The target is a glycine-rich domain-containing protein from Streptomyces.

Target sequence: MLTVSDLISPAAFLSVVGTVQDANPGMDGGMAQRIASEGLKFVVACAKMPDVALAPSRVVDEGWHALILHTKAYEELCASLGDFVHHYPATTRTTTTR

Starting binder sequence: MLSDEEKIKEIFKYVDELDDLNLRVIDAAIRDDPEGRKEALKILREKKKIIKKIAKLIDELSDESLEKFEKYNEARGGPLNNYLNYYLKV

Predicted complex (target, then binder):
Amino acid sequence: MLTVSDLISPAAFLSVVGTVQDANPGMDGGMAQRIASEGLKFVVACAKMPDVALAPSRVVDEGWHALILHTKAYEELCASLGDFVHHYPATTRTTTTR
Amino acid sequence: MLSDEEKIKEIFKYVDELDDLNLRVIDAAIRDDPEGRKEALKILREKKKIIKKIAKLIDELSDESLEKFEKYNEARGGPLNNYLNYYLKV
């Protein structure tokens, strides 16, 4: 059973939450914590199922992006999971065919 | 049958469905057991079907409506961008 404290230090997690809040002025702290937590869960999910592409929602991607900015914690997290989870930016247009 | 404005609304309704399925697939995948993997794969198949419906609706839009759609997507923070990246790789 995975918890936040099993994955990254409490200090690192709070720093990630702060990054989410900085990107979203006025956001409730509880919402920022949820976003950071969902991003963390997404990385774990990708590591557990590396053979499939998991497409994050915009909200999950925001948590994942915030987590990646803490590069040392992110490297340590991926090492503990046994796989480095690469972030691929979204494409430039939603309609590339026409 | 549907007008282009109705098609655009339908697309974003499907995006909401994908967001829900995305949370559910993540929860299934982190279980790290055969039943969690089976559920995650089932949800991924459902996501693929919805993404194909979205792609078809986008393809049916006129050039004018497509520009409007792209502005709506950007105004909402680009919720479709990640899902389009996913289906282009599938």

All structures and binding outcomes here are computed predictions, and none comes from an assay.

## Mutant 1: Ile58

The template, meaning the best binder so far, is initially the starting sequence. Its Ile58, in helix 2, has no steady target contact. Is p.Ile58Ala likely to strengthen binding?

Prediction: No, it is probably neutral. Alanine makes no contact either, and the template stays.

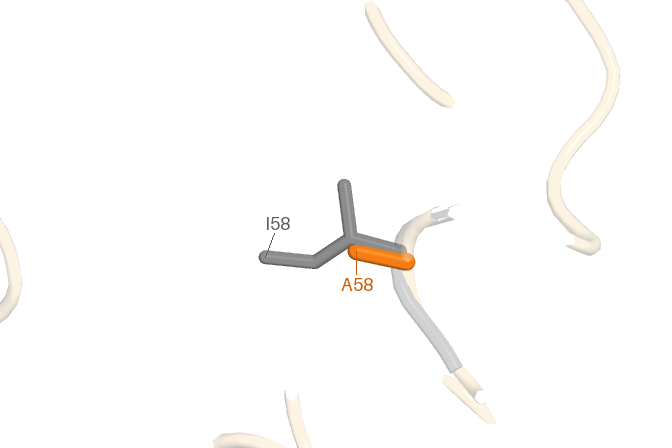
The p.Ile58Ala site, with the old side chain gray and the new one orange; target residues, blue in close-ups, are too distant to appear. Each close-up shows one of several predicted models, with close polar atoms joined by dashes; the text follows the consensus of the predictions, so the two can differ.

## Mutant 2: Arg76

Binder Arg76, in helix 3, has no lasting contact with the target. Does p.Arg76His improve binding?

Prediction: No, it is roughly neutral. Histidine also stays clear, and the swap is dropped.

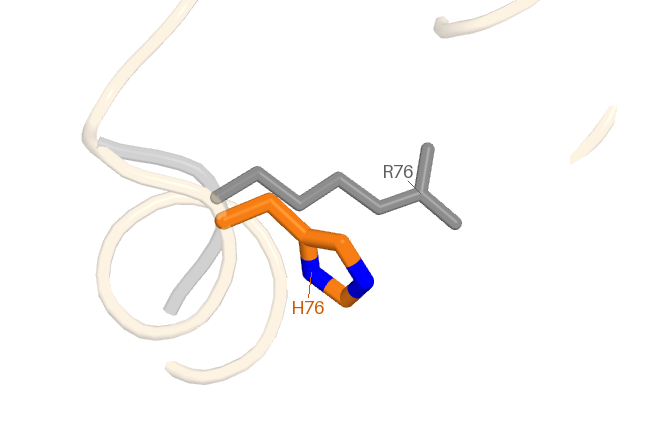
The p.Arg76His site, with no target residue in range.

## Mutant 3: Glu60

Binder Glu60, in helix 2, does not engage the target. Does the charge-reversed p.Glu60Lys mutant bind more tightly than the template?

Prediction: No, binding is essentially unchanged. Lysine finds no partner, and binder Asn82 loses its hydrogen bond to target Asp61 without evident cost. The template stays.

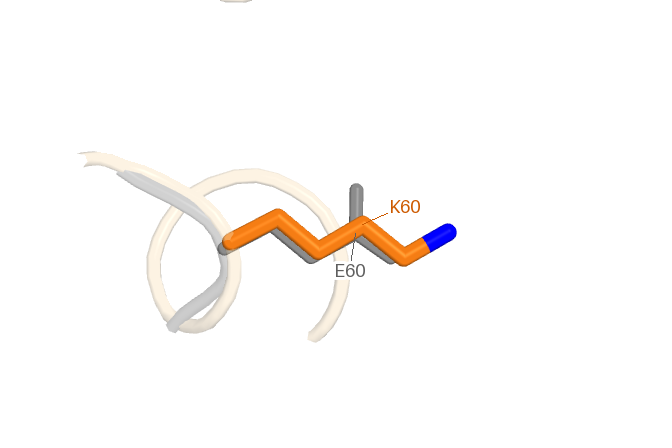
The p.Glu60Lys site, with no target residue nearby.

## Mutant 4: Asp19, Asn22, Ile26, Asn73

In binder helix 1, Asp19 grazes target Ser57, Asn22 rests on Pro56, and Ile26 lies against Lys41, Phe42, Ala45 and Val60. Binder Asn73, in helix 3, has no steady partner. Are p.Asp19Glu, p.Asn22Asp, p.Ile26Ala and p.Asn73Arg together likely to strengthen binding?

Prediction: No, they probably weaken it greatly, and all are dropped. No reliable binding pose emerges. Shrinking Ile26 plausibly empties a hydrophobic contact, but no swap can be singled out.

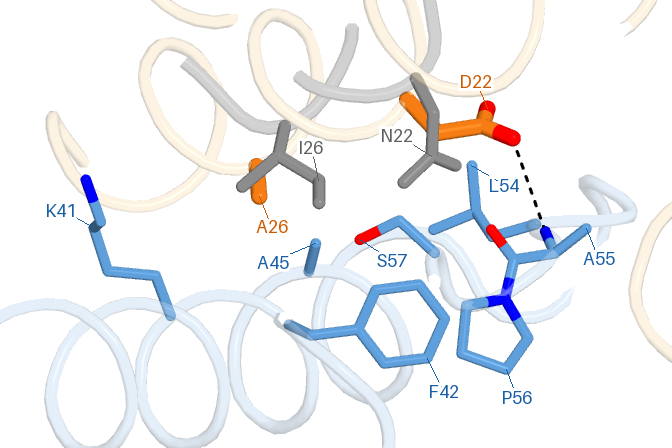
The p.Ile26Ala and p.Asn22Asp swaps with target Lys41, Phe42, Ala45 and Pro56.

## Mutant 5: Asp59

Binder Asp59, in helix 2, holds no steady contact. Does p.Asp59Glu improve binding?

Prediction: No, it is roughly neutral. The longer acid still finds no partner, and binder Ile26 slips off target Ala45. The template stays.

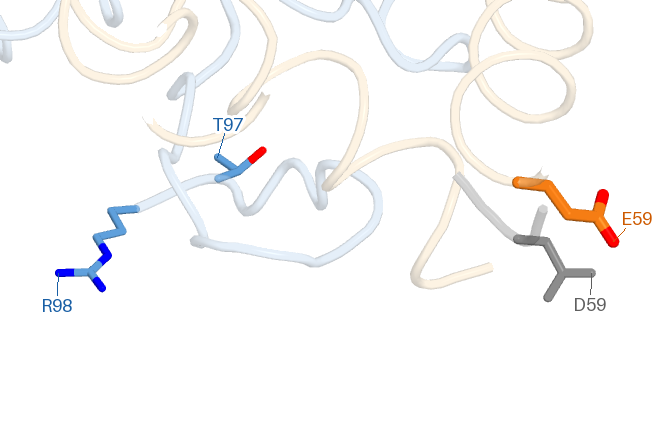
The p.Asp59Glu swap with target Thr97 and Arg98.

## Mutant 6: Ser62

Binder Ser62, in the loop between helices 2 and 3, makes no sustained target contact. Does the p.Ser62Asp mutant bind more tightly than the template?

Prediction: Yes, it binds more tightly and becomes the template. Aspartate makes no steady contact either, so contacts do not explain the gain. It may attract nearby target Arg98 or stabilize the start of helix 3.

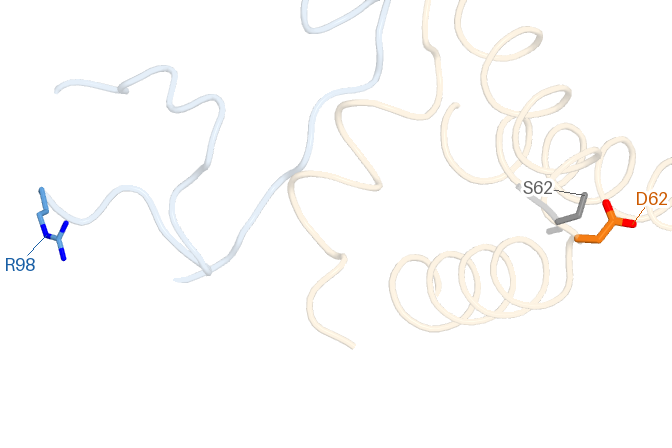
The p.Ser62Asp swap with target Arg98.

## Mutant 7: Asn22

Binder Asn22, in helix 1, leans on target Pro56. Is p.Asn22Thr likely to strengthen binding?

Prediction: Yes, likely by a large margin, and this mutant becomes the template. Threonine touches both Pro56 and Ser57 of the target. Its compact, methyl-bearing side chain probably suits the nonpolar proline ring better than an amide does.

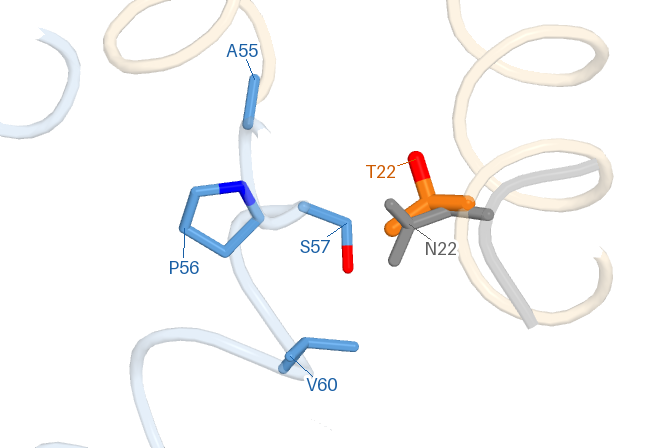
The p.Asn22Thr swap with target Ala55, Pro56, Ser57 and Val60.

## Mutant 8: Tyr83

Binder Tyr83, in helix 4, sits against target Ser57. Does p.Tyr83Phe, which removes only a hydroxyl, improve binding?

Prediction: No, it makes binding much worse, and tyrosine stays. The pose shifts and the ring lands on target Arg58. Binder Asn82 loses its packing and backbone hydrogen bond with target Pro56, while binder Arg76 nears the like-charged Arg58. The hydroxyl may help seat the ring, though no hydrogen bond is evident for it.

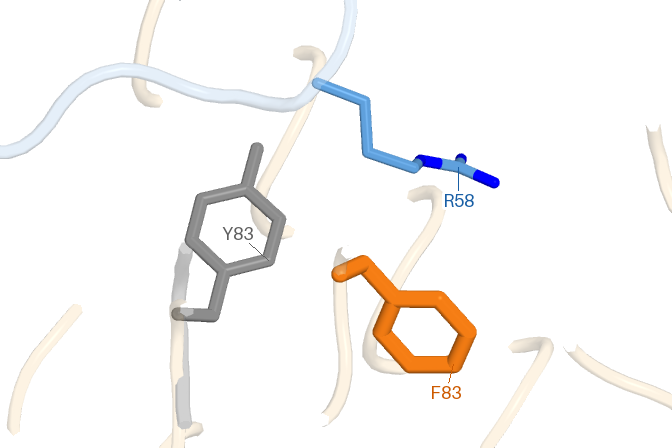
The p.Tyr83Phe swap with target Arg58.

## Mutant 9: Leu23, Ile30, Asn85, Tyr86

In binder helix 1, Leu23 touches target Glu38, and Ile30 touches Val44 and Ala45. In helix 4, Asn85 has no steady partner, while Tyr86 covers target Ala53 and Ala55 and hydrogen-bonds to the Ala53 backbone. Does the mutant with p.Leu23Tyr, p.Ile30Leu, p.Asn85Asp and p.Tyr86Trp bind more tightly than the template?

Prediction: Yes, it binds more tightly, and all four swaps enter the template. Tyr23 adds target Val60, and Leu30 adds Val4 and Lys41. Asp85 touches target Ala90 and hydrogen-bonds to Thr92 and the Thr91 backbone. Trp86 keeps tyrosine's contacts, and binder Phe69 and Glu70 now engage target Thr94. Wider packing and new hydrogen bonds probably contribute, but the credit cannot be divided.

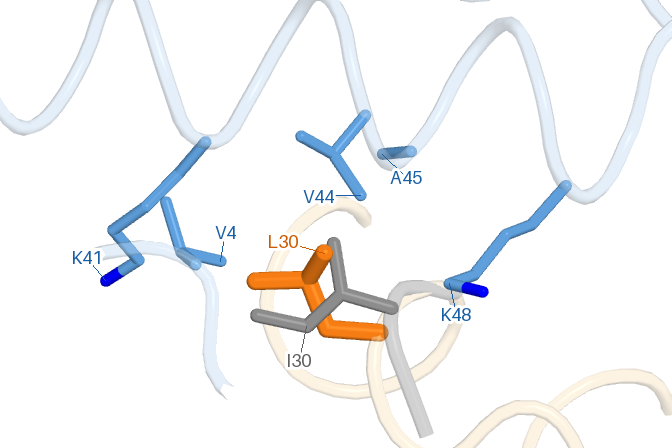
The p.Ile30Leu swap with target Val4, Lys41, Val44 and Ala45.

## Mutant 10: Tyr23, Phe69, Gly78, Leu84

Binder Tyr23 contacts target Glu38 and Val60, and Phe69, in helix 3, contacts Thr94. Binder Gly78, in a loop, brushes target Arg58, while Leu84, in helix 4, meets Thr92 and Thr94. Are p.Tyr23Phe, p.Phe69Leu, p.Gly78Gln and p.Leu84Trp likely to strengthen binding?

Prediction: No, they probably weaken it greatly, and none is kept. Phe23 adds target Val59 and Gln78 skims Asn24 and Met27, but Leu69 and Trp84 lose hold. The pose shifts, parting binder Asn82 from target Pro56. Lost packing on the target's threonine-rich tail may contribute.

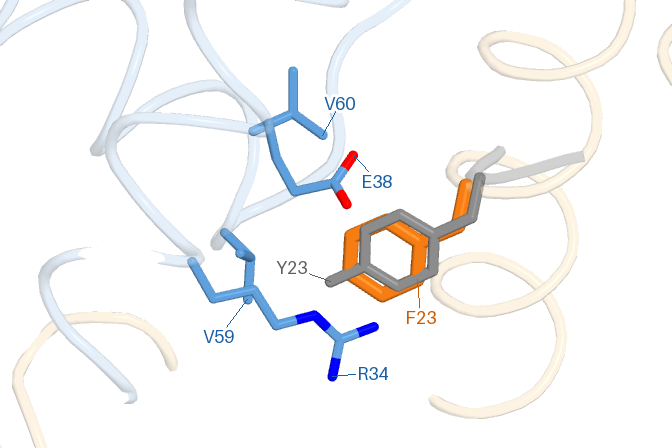
The p.Tyr23Phe swap with target Arg34, Glu38, Val59 and Val60.

## Mutant 11: Leu61, Leu66, Arg76, Trp86

The backbone of binder loop residue Leu61 hydrogen-bonds to target Arg98. In helix 3, Leu66 meets target Thr95 and Arg98, and Arg76 grazes Arg58. Binder Trp86 covers target Ala53 and Ala55, bonding to the Ala53 backbone. Do p.Leu61Met, p.Leu66Val, p.Arg76Ala and p.Trp86Val improve binding?

Prediction: No, they make binding worse and are dropped. Met61 and Val66 lose contact, Ala76 still grazes target Arg58, and Val86 keeps only Ala55. Binder Tyr87 takes over the bond to target Ala53, which apparently cannot offset the combined losses.

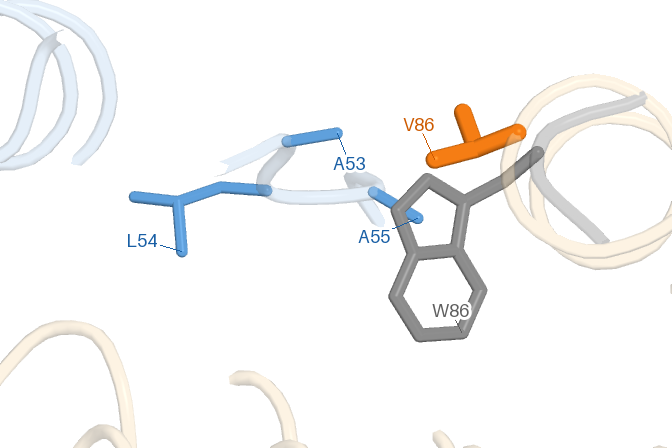
The p.Trp86Val swap with target Ala53, Leu54 and Ala55.

## Mutant 12: Gly78

Binder Gly78, in the loop before helix 4, only brushes target Arg58. Does the p.Gly78Lys mutant bind more tightly than the template?

Prediction: No, binding is weaker, and glycine stays. Lysine forms salt bridges with target Asp61 and Glu62, and its backbone bonds to Arg58. However, the pose shifts, binder Asn82 loses its bond to target Pro56, and binder Arg76 approaches the like-charged Arg58. The new bridges seem not to repay that rearrangement.

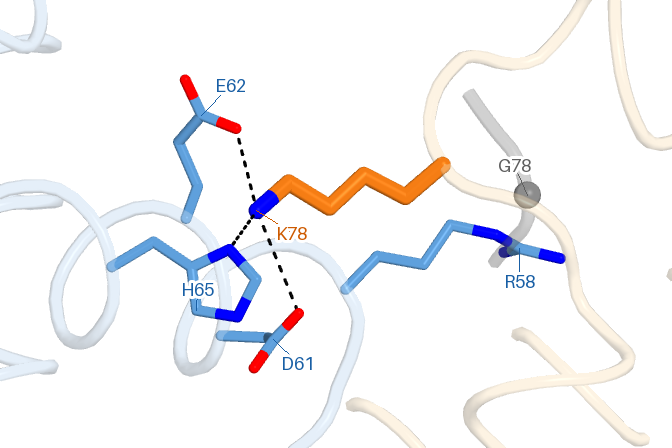
The p.Gly78Lys swap with target Arg58, Asp61, Glu62 and His65.

## Mutant 13: Asp59, Asp63, Glu70, Trp86

Binder Asp59 skims target Arg98. In helix 3, Asp63 forms a salt bridge with that arginine, and Glu70 hydrogen-bonds to target Thr94 and the Thr95 backbone. Binder Trp86 bonds to target Ala53 and covers it and Ala55. Are p.Asp59Tyr, p.Asp63Leu, p.Glu70Met and p.Trp86Met likely to strengthen binding?

Prediction: No, they probably weaken it greatly, so the template stays. None of the three replacements for acids holds the target. Met86 lies along target Ala53, Leu54 and Ala55 without the hydrogen bond. Losing several polar links at once is a plausible cause.

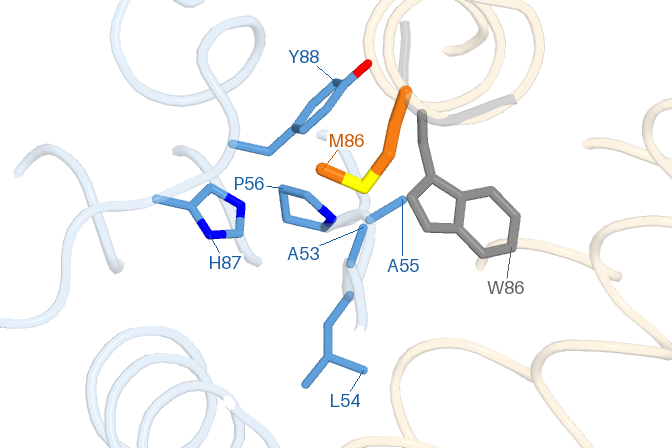
The p.Trp86Met swap with target Ala53, Leu54, Ala55 and Pro56.

## Mutant 14: Tyr83

Binder Tyr83 now rests on target Ala55 and Ser57. Does p.Tyr83Trp improve binding?

Prediction: No, it makes binding much worse and is dropped. Tryptophan moves onto target Pro56, the pose shifts, and binder Lys47 loses its bond to the Ala55 backbone. Since phenylalanine also displaces the binder, this site seems to need tyrosine's particular shape and polar tip.

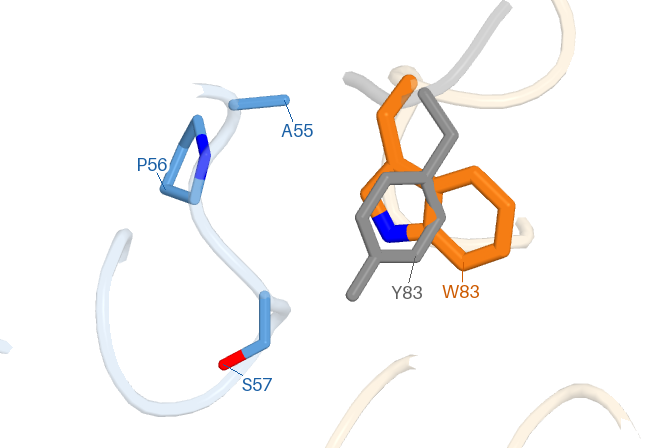
The p.Tyr83Trp swap with target Ala55, Pro56 and Ser57.

## Mutant 15: Ala75

Binder Ala75, in helix 3, has no steady target partner. Does the p.Ala75Glu mutant bind more tightly than the template?

Prediction: No, binding is essentially unchanged, and alanine stays. Glutamate gains no contact. Binder Glu70 loses its bond to target Thr94, suggesting that this bond alone matters little.

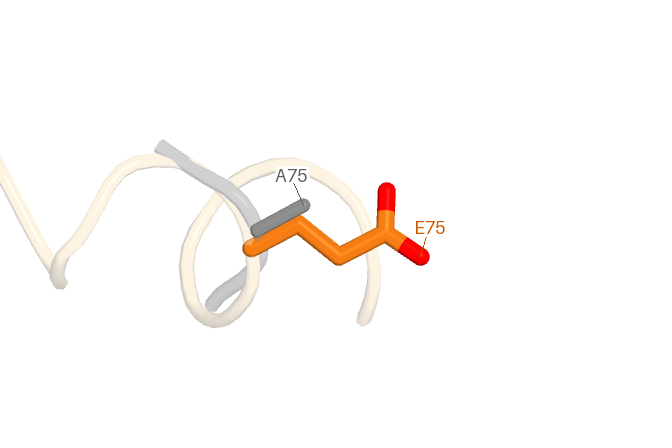
The p.Ala75Glu site, with no target residue close by.

## Mutant 16: Asp19, Leu30, Ala40, Asp63

Binder Asp19 grazes target Ser57, and Leu30 nestles among Val4, Lys41, Val44 and Ala45. Binder Ala40, in helix 2, touches target Met49, and Asp63 pairs with Arg98. Are p.Asp19Asn, p.Leu30Phe, p.Ala40Ile and p.Asp63Glu likely to strengthen binding?

Prediction: No, they probably weaken it greatly, and all are dropped. Asn19 and Ile40 keep the same partners, Glu63 loses the salt bridge, and Phe30 trades target Val4 and Ala45 for Leu2. Binder Ile26, Asp27 and Ala29 lose target Val60, Lys41 and Met49, respectively. Added bulk may pry helix 1 away, though no swap is isolated.

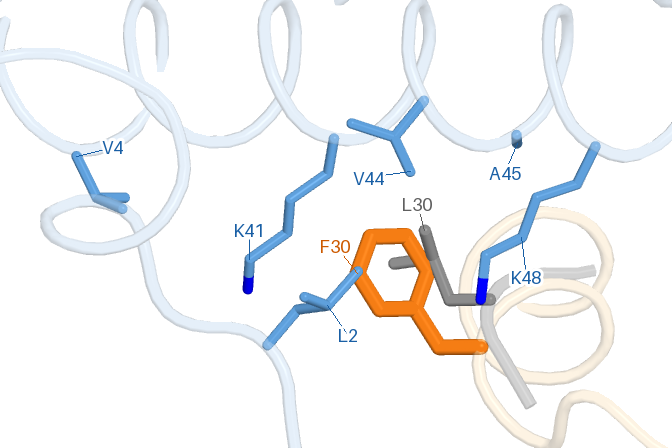
The p.Leu30Phe swap with target Leu2, Val4, Lys41, Val44 and Ala45.

## Mutant 17: Glu70

Binder Glu70 hydrogen-bonds to target Thr94 and the Thr95 backbone. Does p.Glu70Asp improve binding?

Prediction: No, it is roughly neutral, and the template stays. The shorter acid keeps only the Thr94 bond, so the other appears dispensable.

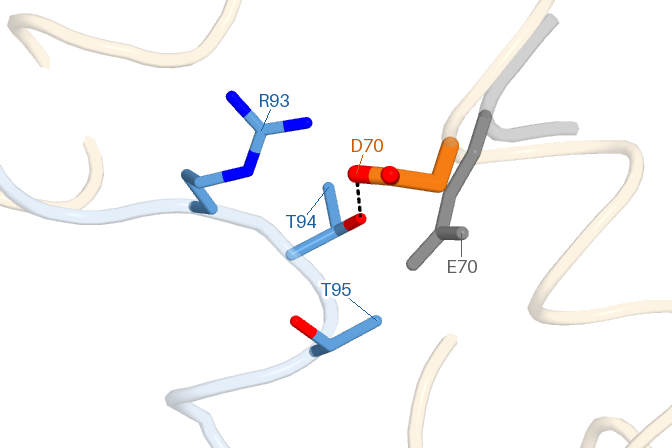
The p.Glu70Asp swap with target Arg93, Thr94 and Thr95.

## Mutant 18: Trp86

Binder Trp86 lies over target Ala53 and Ala55, bonding to the Ala53 backbone. Does the p.Trp86Phe mutant bind more tightly than the template?

Prediction: No, binding is weaker, and tryptophan stays. Phenylalanine touches both alanines but loses the hydrogen bond, and binder Phe69 and Glu70 release target Thr94. The missing donor is a likely cause: tyrosine and tryptophan make this bond, while valine, methionine and phenylalanine do not.

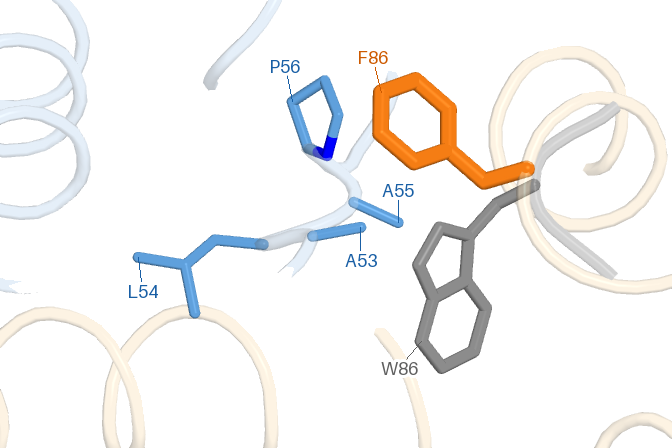
The p.Trp86Phe swap with target Ala53, Leu54, Ala55 and Pro56.

## What this target wants

The best design is mutant 9, which carries p.Asn22Thr, p.Leu23Tyr, p.Ile30Leu, p.Ser62Asp, p.Asn85Asp and p.Tyr86Trp. It is predicted to bind far better than the starting binder, with a confidently modelled interface.

Final binder sequence: MLSDEEKIKEIFKYVDELDDLTYRVIDAALRDDPEGRKEALKILREKKKIIKKIAKLIDELDDESLEKFEKYNEARGGPLNNYLDWYLKV

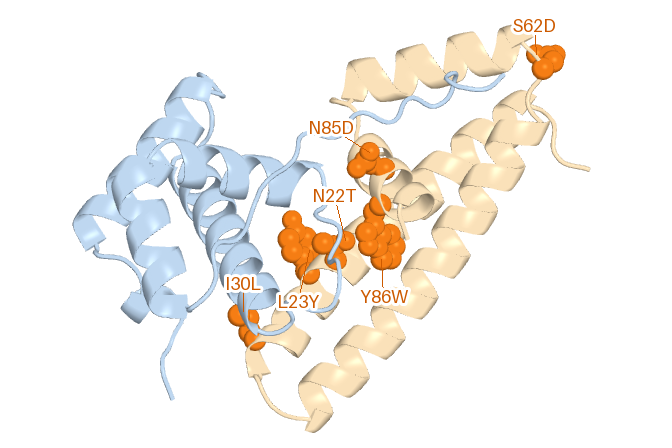
The final complex, with the target pale blue, the binder pale orange and side chains that differ from the start as orange spheres.

The predictions favor close-fitting nonpolar side chains against the target's Lys41 to Met49 stretch, here binder Ile26, Ala29, Leu30, Ala40 and Leu41. Around them, binder Tyr23 reaches target Val60, while Asp27 and Asp32 pair with target Lys41 and Lys48.

The best-supported preferences lie along the target's Ala53 to Ser57 loop: threonine at binder position 22, tyrosine at 83, and an aromatic hydrogen-bond donor at 86. Binder Asn82 bonds to the backbone here too.

Along the target's tail, the predictions favor aspartate at binder position 62 and, less certainly, acids at 63, 70 and 85, with packing from Leu66, Phe69 and Leu84.

They disfavor other aromatics at binder position 83, lysine for Gly78 and, on evidence from combined swaps only, shrinking Ile26 or enlarging Leu30. New contacts are not expected to help if they pull the binder out of its pose.